# Side-chain requirements of a nanobody against a bacteriophage protein

The target is a bacteriophage protein from Betaproteobacteria, or possibly one domain of it.

Target sequence: MANVPLTGTYISSDKNFTFKITSADASNGVIAGTYTTNYSPIGAFASEGNVGHYGWVFSKAQGKDGVAPFNISFGGSQRPDQRPYNIVDSWNGAYLTNNTIVAEGTRSFVNSDGVVEVGSLGTLKFTLG

Starting nanobody (VHH), numbered sequentially along the chain: QVQLQESGGGLVQAGGSLRLSCAASGSTSGIVVMGWYRQAPGKQRELVAAISRGGTTNYANSVKGRFTISRDNAANTVYLQMNSLKPEDTAVYYCNVLSIRSPRDMKDYWGQGTQVTVSS

The two are predicted to dock like this:
Amino acid sequence: MANVPLTGTYISSDKNFTFKITSADASNGVIAGTYTTNYSPIGAFASEGNVGHYGWVFSKAQGKDGVAPFNISFGGSQRPDQRPYNIVDSWNGAYLTNNTIVAEGTRSFVNSDGVVEVGSLGTLKFTLG
Amino acid sequence: QVQLQESGGGLVQAGGSLRLSCAASGSTSGIVVMGWYRQAPGKQRELVAAISRGGTTNYANSVKGRFTISRDNAANTVYLQMNSLKPEDTAVYYCNVLSIRSPRDMKDYWGQGTQVTVSS
Repeated sequence: MANVPLTGTYISSDKNFTFKITSADASNGVIAGTYTTNYSPIGAFASEGNVGHYGWVFSKAQGKDGVAPFNISFGGSQRPDQRPYNIVDSWNGAYLTNNTIVAEGTRSFVNSDGVVEVGSLGTLKFTLG
Repeated sequence: QVQLQESGGGLVQAGGSLRLSCAASGSTSGIVVMGWYRQAPGKQRELVAAISRGGTTNYANSVKGRFTISRDNAANTVYLQMNSLKPEDTAVYYCNVLSIRSPRDMKDYWGQGTQVTVSS
């Protein structure tokens, strides 16, 4: 459906992040599902529930078949145990008319000097599997 | 890659003490958290204590007041002083380090484990 993300599992181009959409509420833009990252100290880790948001259409862009791309954001956080660290991932980007997501990822974390840092996860393409 | 060498386990009477040591070698520049986990037979592995590079500590409730974690950042070595030991502390204790080199390069490393047995 135009300007609504399809349900399903979107896999990053490096295969280390997934974004599963189980529902997307057109009235408020809330996305329910699962965010998963392999870049966690404990291996794969998932955040579930309300994991993203969508809605703002790029009004001057045209996609394939007349469908316009729209903004999408998603992410998750983890404190997998009581160790003095945590990570928070935030992805912000665009849902394209070919049902892919291109997003820039940001992670807040504790670095090797014990200081809170915000760093880039880079720009990745997420493809519906 | 990080290699971990544990020492200090063994058999001890209830009420006794042990001191575990773990030295990290290899690519140690990214180590931010060092700590100890334990696993008893039939149980899941659990965090015992952790310490950050800056000295922030975290302990399992079951060991607070009895165990003390410390680290020597220059030697990349973490210590666990275990006092007032109880039979329920019997487990294999694993050294763990969290290495963070970049947002995309975060990894746990684990030692082979050292047995701690507390007899009544």

All structures, and all judgments of whether a swap strengthens, weakens or preserves binding, are computed rather than measured.

## CDR3 and the adjoining CDR2 contacts

The first step makes two swaps in the binder's CDR3, M106S and K107E. M106 rests against target I87, R107 and F109, while binder K107 only grazes target P41. The variant shows a predicted loss of affinity, so the starting design remains the baseline, the best design so far. No reliable bound structure emerges. Serine may be too small and polar to replace the methionine, although the charge reversal next door could also contribute.

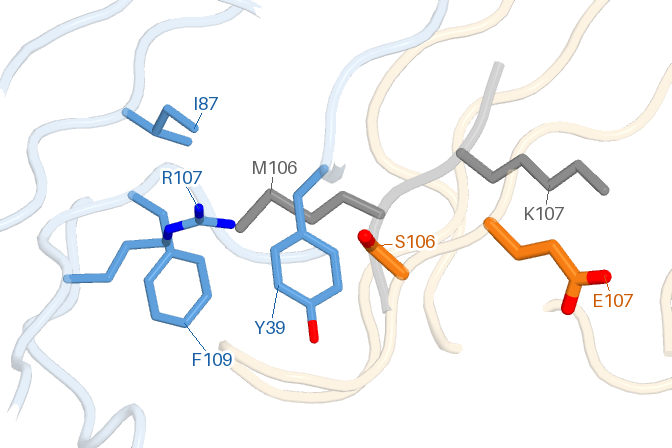
The M106S and K107E swaps near target Y39, I87, R107 and F109, with old side chains in gray, new ones in orange and target residues in blue. In every panel, a dashed line is a polar contact in that particular model; the text goes by what most predictions agree on, which may be fewer bonds.

The second step pairs G30D in CDR1 with D108K in CDR3. G30 scarcely reaches target S112, whereas D108 lies against target P41, shares a backbone hydrogen bond with it and forms a salt bridge with target R83. The mutant is expected to bind less avidly than the baseline and is set aside. Its contacts are uncertain, but a lysine facing R83 would plausibly turn attraction into repulsion. The effect of G30D cannot be separated from this.

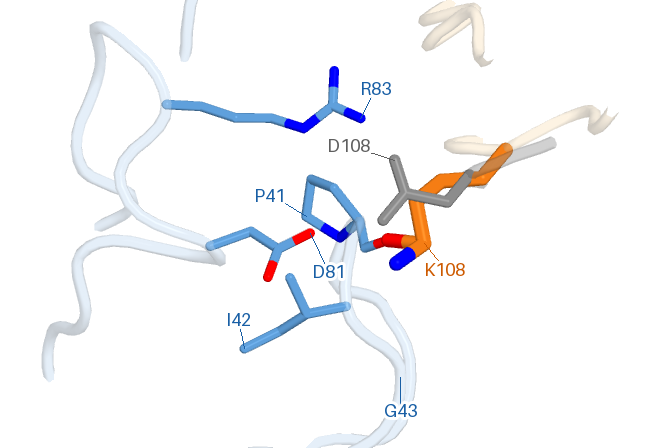
The D108K swap beside target P41, I42, G43, D81 and R83.

The third step combines N58I in CDR2 with D108Y. N58 touches target Q82 and hydrogen-bonds to its backbone, while D108 engages target P41 and R83 as before. Computed affinity declines from the baseline, and neither swap is kept. The model offers no dependable placement, though each swap removes a polar interaction: isoleucine has no side-chain hydrogen-bonding group, and tyrosine has no charge for a salt bridge.

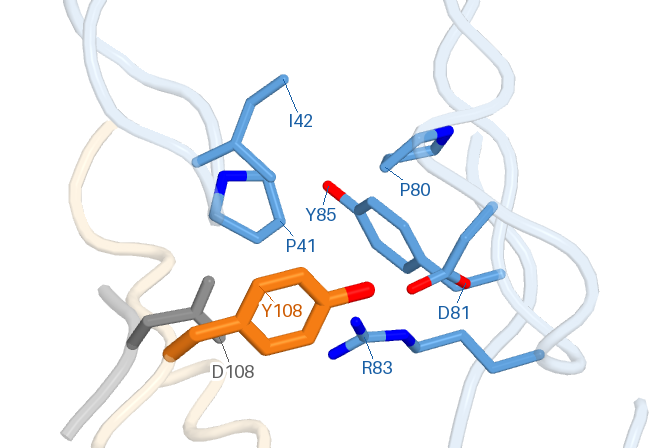
The D108Y swap among target P41, I42, P80, D81, R83 and Y85.

The fourth step makes L98F alone, at a CDR3 leucine that sits against target P41 and Y85. Predicted affinity is roughly at parity with the baseline, which keeps its leucine. The position of the new ring is unresolved, but the result suggests that this design can tolerate a larger hydrophobic group here without profiting from it.

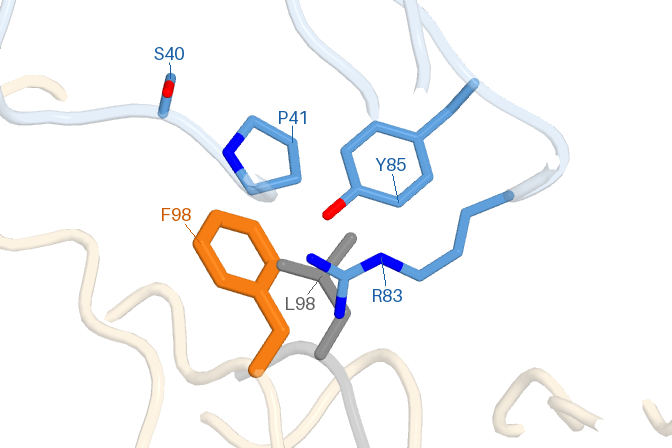
The L98F swap with target S40, P41, R83 and Y85.

The fifth step joins T56I in CDR2 to D108R. T56 contacts target P84, and D108 is the partner of target P41 and R83. The mutant is predicted to bind less avidly than the baseline and is dropped. Without a trustworthy structure, repulsion between the new arginine and R83 is only a likely explanation, and T56I may share the responsibility.

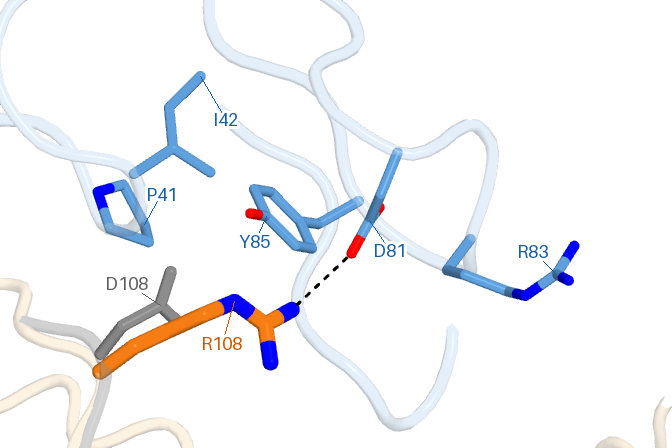
The D108R swap near target P41, I42, D81, R83 and Y85.

The sixth step introduces S52P in CDR2 and L98Y in CDR3. S52 lies against target P84, and L98 against target P41 and Y85. The computed affinity probably declines, so the baseline stands. The bound arrangement is unclear. Proline could strain the CDR2 backbone, or the tyrosine hydroxyl could fit poorly where phenylalanine seems tolerated.

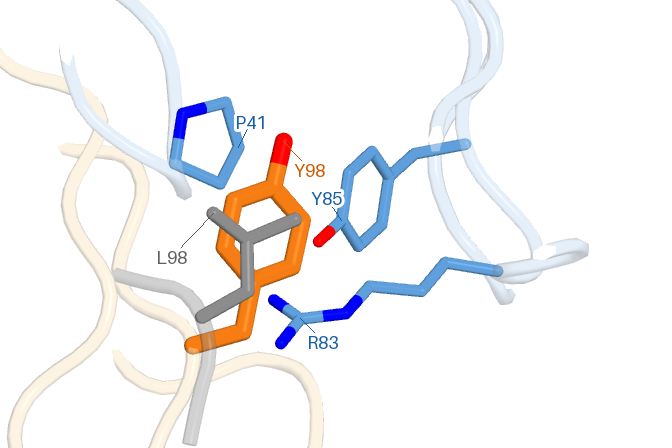
The L98Y swap beside target P41, R83 and Y85.

## The middle of CDR3

The seventh step makes R104F and M106L. R104 lies along target Y39 and L121 and hydrogen-bonds to the L121 backbone, while M106 covers target I87, R107 and F109. The variant gives a large predicted gain in affinity and becomes the baseline.

F104 retains the contacts with Y39 and L121 without the hydrogen bond, and L106 settles against target Y39 and P41. Elsewhere, binder S29 gains a backbone hydrogen bond to target S112, binder L98 meets target R83, and binder P103 leans on target R107. Binder Y37 loses its hydrogen bond to target D81, and binder D108 no longer rests on P41. A phenyl ring and a leucine plausibly suit the largely nonpolar surface around Y39 better than two long, flexible chains, one of them charged. Neither swap can be credited alone.

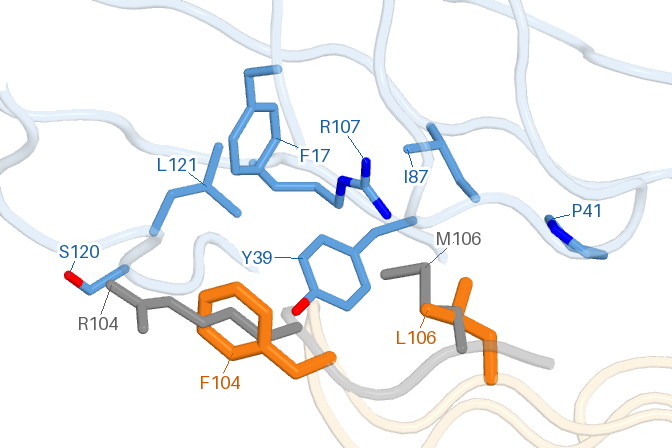
The M106L and R104F swaps among target F17, Y39, P41, I87, R107, S120 and L121.

## Contacts around target R83, P84 and F109

The eighth step combines I31T in CDR1 with A50L in CDR2. I31 makes only glancing contact with target S112, while A50 sits against target R83 and P84. The mutant is expected to bind far less avidly than the baseline and is discarded. No clear binding mode is found. Leucine may crowd a space that suits a methyl group, or the loss of isoleucine may unsettle CDR1.

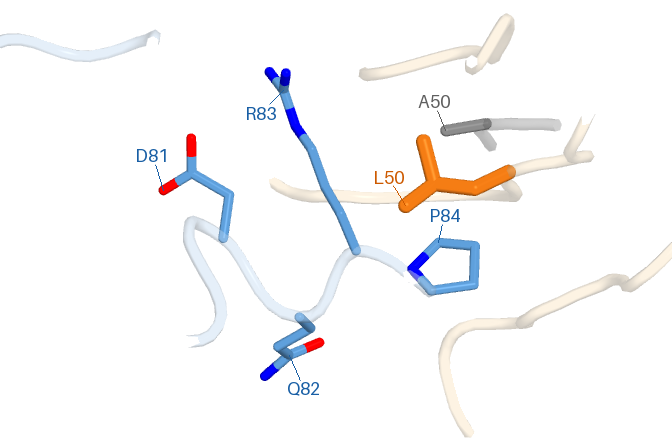
The A50L swap facing target D81, Q82, R83 and P84.

The ninth step makes V33M in CDR1 and I100Y in CDR3. V33 touches target R83, P84 and Y85, and I100 rests on target F109. Modelled affinity falls steeply from the baseline, which is retained. The new contacts cannot be assigned, but both swaps enlarge compact hydrophobic residues already touching the target, so either might hold the surfaces apart.

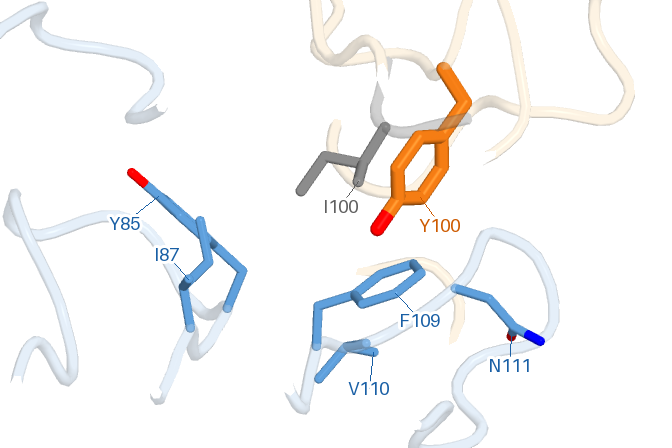
The I100Y swap, laid onto the earlier design's pose, with target Y85, I87, F109, V110 and N111.

The tenth step makes D108G alone, at the CDR3 aspartate that forms the salt bridge with target R83. The predicted loss of affinity is large, and the swap is not kept. Although the complex cannot be modelled with confidence, this isolates position 108 as important. Glycine offers R83 no side-chain partner and may also make the loop too flexible.

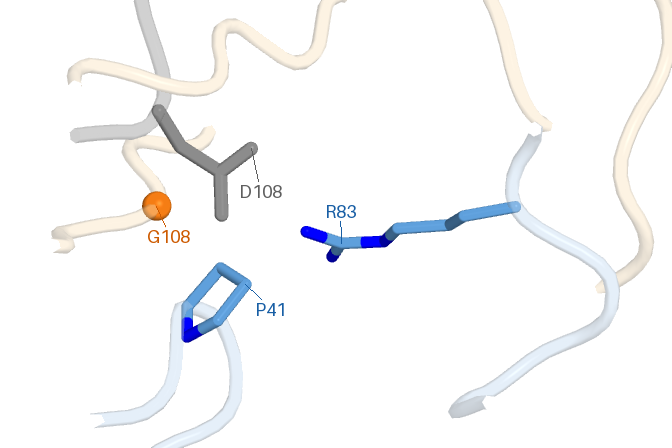
The D108G swap beside target P41 and R83.

## CDR2 and the target loop around S112

The eleventh step makes R53S in CDR2. R53 contacts target S112 and D113, with a hydrogen bond to the backbone of the first and a salt bridge to the second. The mutant is predicted to bind more avidly than the baseline and replaces it. S53 still touches S112 and now hydrogen-bonds to the backbone of target N111 and G114. A short hydroxyl side chain seems to fit this turn better, perhaps because ordering a long arginine and stripping water from it offsets the value of the salt bridge.

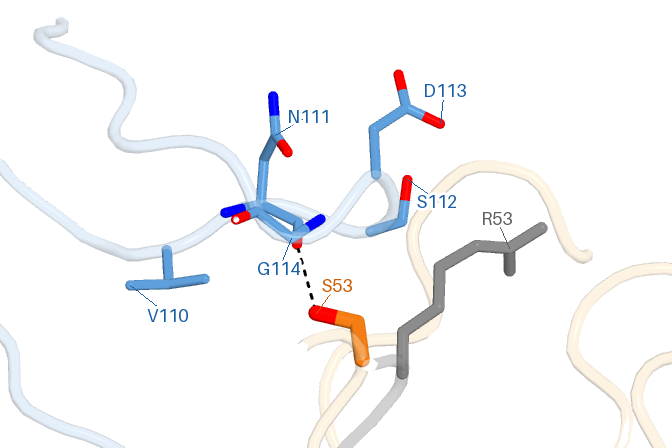
The R53S swap with target V110, N111, S112, D113 and G114.

## The surface around target P41, with CDR2

The twelfth step makes L98N in CDR3, where the leucine lies among target P41, R83 and Y85. Computed affinity declines sharply, leaving the baseline unchanged. N98 still touches P41 and R83 and adds a hydrogen bond to R83, but it loses Y85. Binder Y37 also gains a hydrogen bond to R83, while binder V33 loses contact with that residue. Binder V32 and D108 pick up target V110 and P41, respectively. The added interactions apparently cannot repay the loss of hydrophobic contact and the cost of burying an amide.

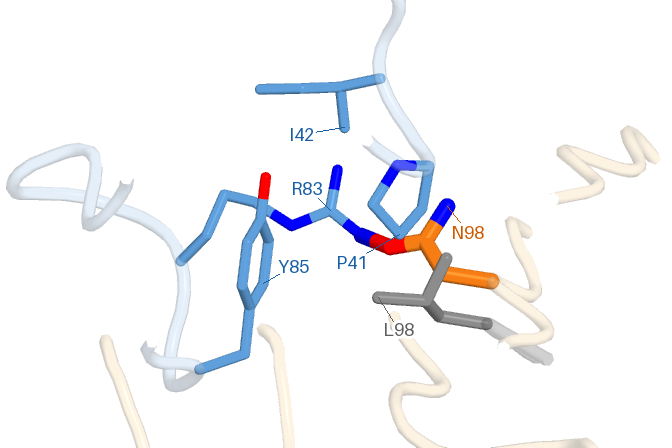
The L98N swap among target P41, I42, R83 and Y85.

The thirteenth step pairs I51V in CDR2 with D108N in CDR3. I51 only brushes target P84, and D108 holds its salt bridge to target R83. The variant shows a predicted gain in affinity, and both swaps enter the baseline.

V51 remains marginal to the interface, whereas N108 hydrogen-bonds to R83 and to the backbone of target P41. Binder Y37 now rests against R83, and binder P103 loses contact with target L121. An amide can both donate and accept hydrogen bonds, which may let it link these partners better than a carboxylate does. Negative charge thus appears dispensable at 108, though I51V may account for some or all of the gain.

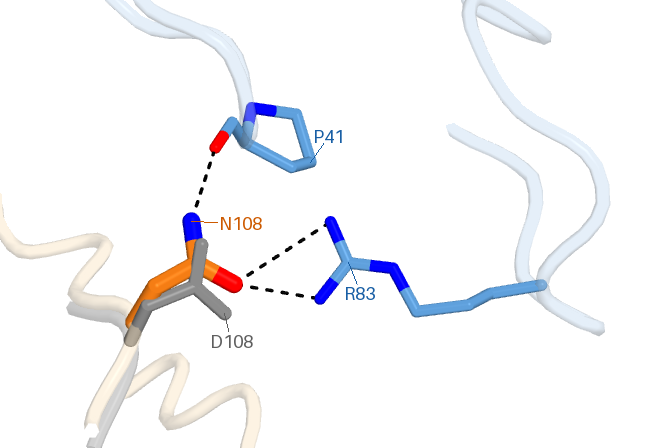
The D108N swap beside target P41 and R83.

The fourteenth step makes V51I in CDR2 and L106S in CDR3. V51 hardly meets target P84, while L106 covers target Y39, S40 and P41. The mutant is expected to bind far less avidly than the baseline and is set aside. Its geometry is uncertain. Because earlier baselines carry I51, and the first step also pairs S106 with a predicted loss, removal of hydrophobic bulk at 106 is the likelier cause, though it is never isolated.

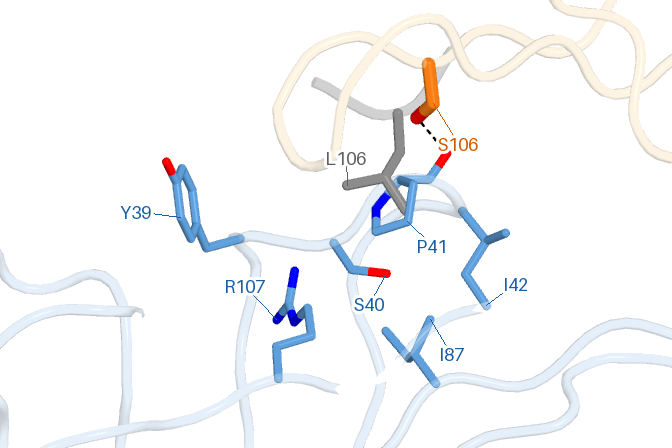
The L106S swap near target Y39, S40, P41, I42, I87 and R107.

The fifteenth step combines S53R in CDR2 with L98F in CDR3. S53 touches target S112 and bonds to the backbone of target N111 and G114, while L98 contacts target P41, R83 and Y85. Modelled affinity drops far below the baseline, and neither swap is kept. No reliable structure is available to explain the size of the drop. Restoring arginine undoes a favorable swap, and phenylalanine may be less well tolerated here than in the starting design.

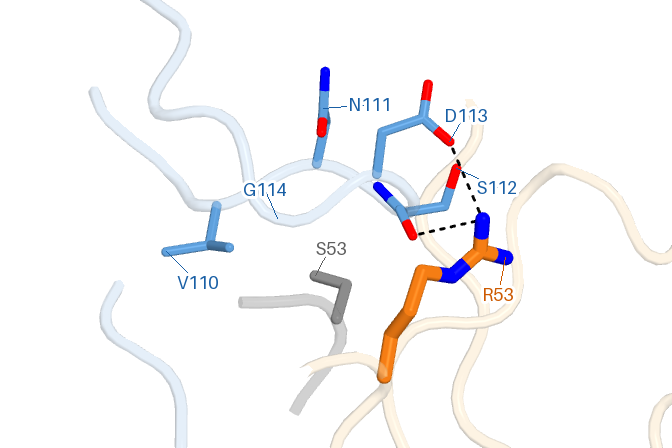
The S53R swap with target V110, N111, S112, D113 and G114.

## The interface as a whole

The best design is the baseline from the thirteenth step. It carries I51V, R53S, R104F, M106L and D108N, has a confidently modelled interface, and is predicted to bind far better than the starting nanobody.

Final sequence: QVQLQESGGGLVQAGGSLRLSCAASGSTSGIVVMGWYRQAPGKQRELVAAVSSGGTTNYANSVKGRFTISRDNAANTVYLQMNSLKPEDTAVYYCNVLSIRSPFDLKNYWGQGTQVTVSS

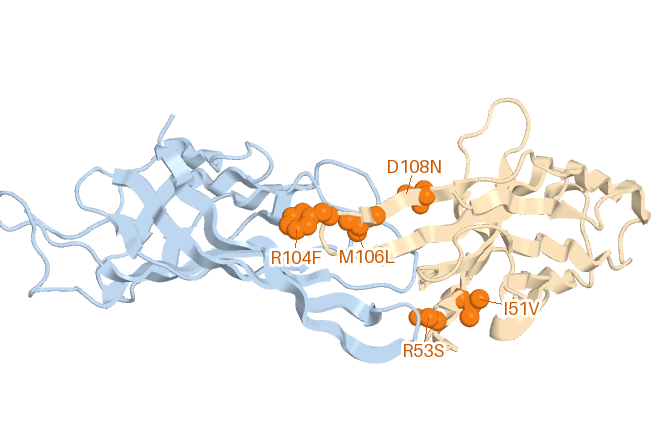
The whole final complex, with the target in pale blue, the binder in pale orange and the side chains that differ from the start as orange spheres.

The predictions favor a binder whose CDR3 presents hydrophobic side chains: phenylalanine at 104 against target Y39 and L121, leucine at 106 across target Y39 to P41, and leucine at 98 against target P41, R83 and Y85. They also favor short, neutral polar residues where target backbone is within reach, namely serine at 53 for target N111 and G114, and asparagine at 108 for target P41 and the R83 side chain. The binder keeps compact V33 and A50 against target P84, and I100 against target F109.

Single swaps argue against glycine at binder position 108, asparagine at 98 and arginine at 53. Paired swaps argue, less decisively, against positive or aromatic residues at 108, serine at 106, and added bulk at 33, 50 or 100. On this surface, the predictions appear to reward a close fit of size and polarity more than an extra salt bridge or hydrogen bond.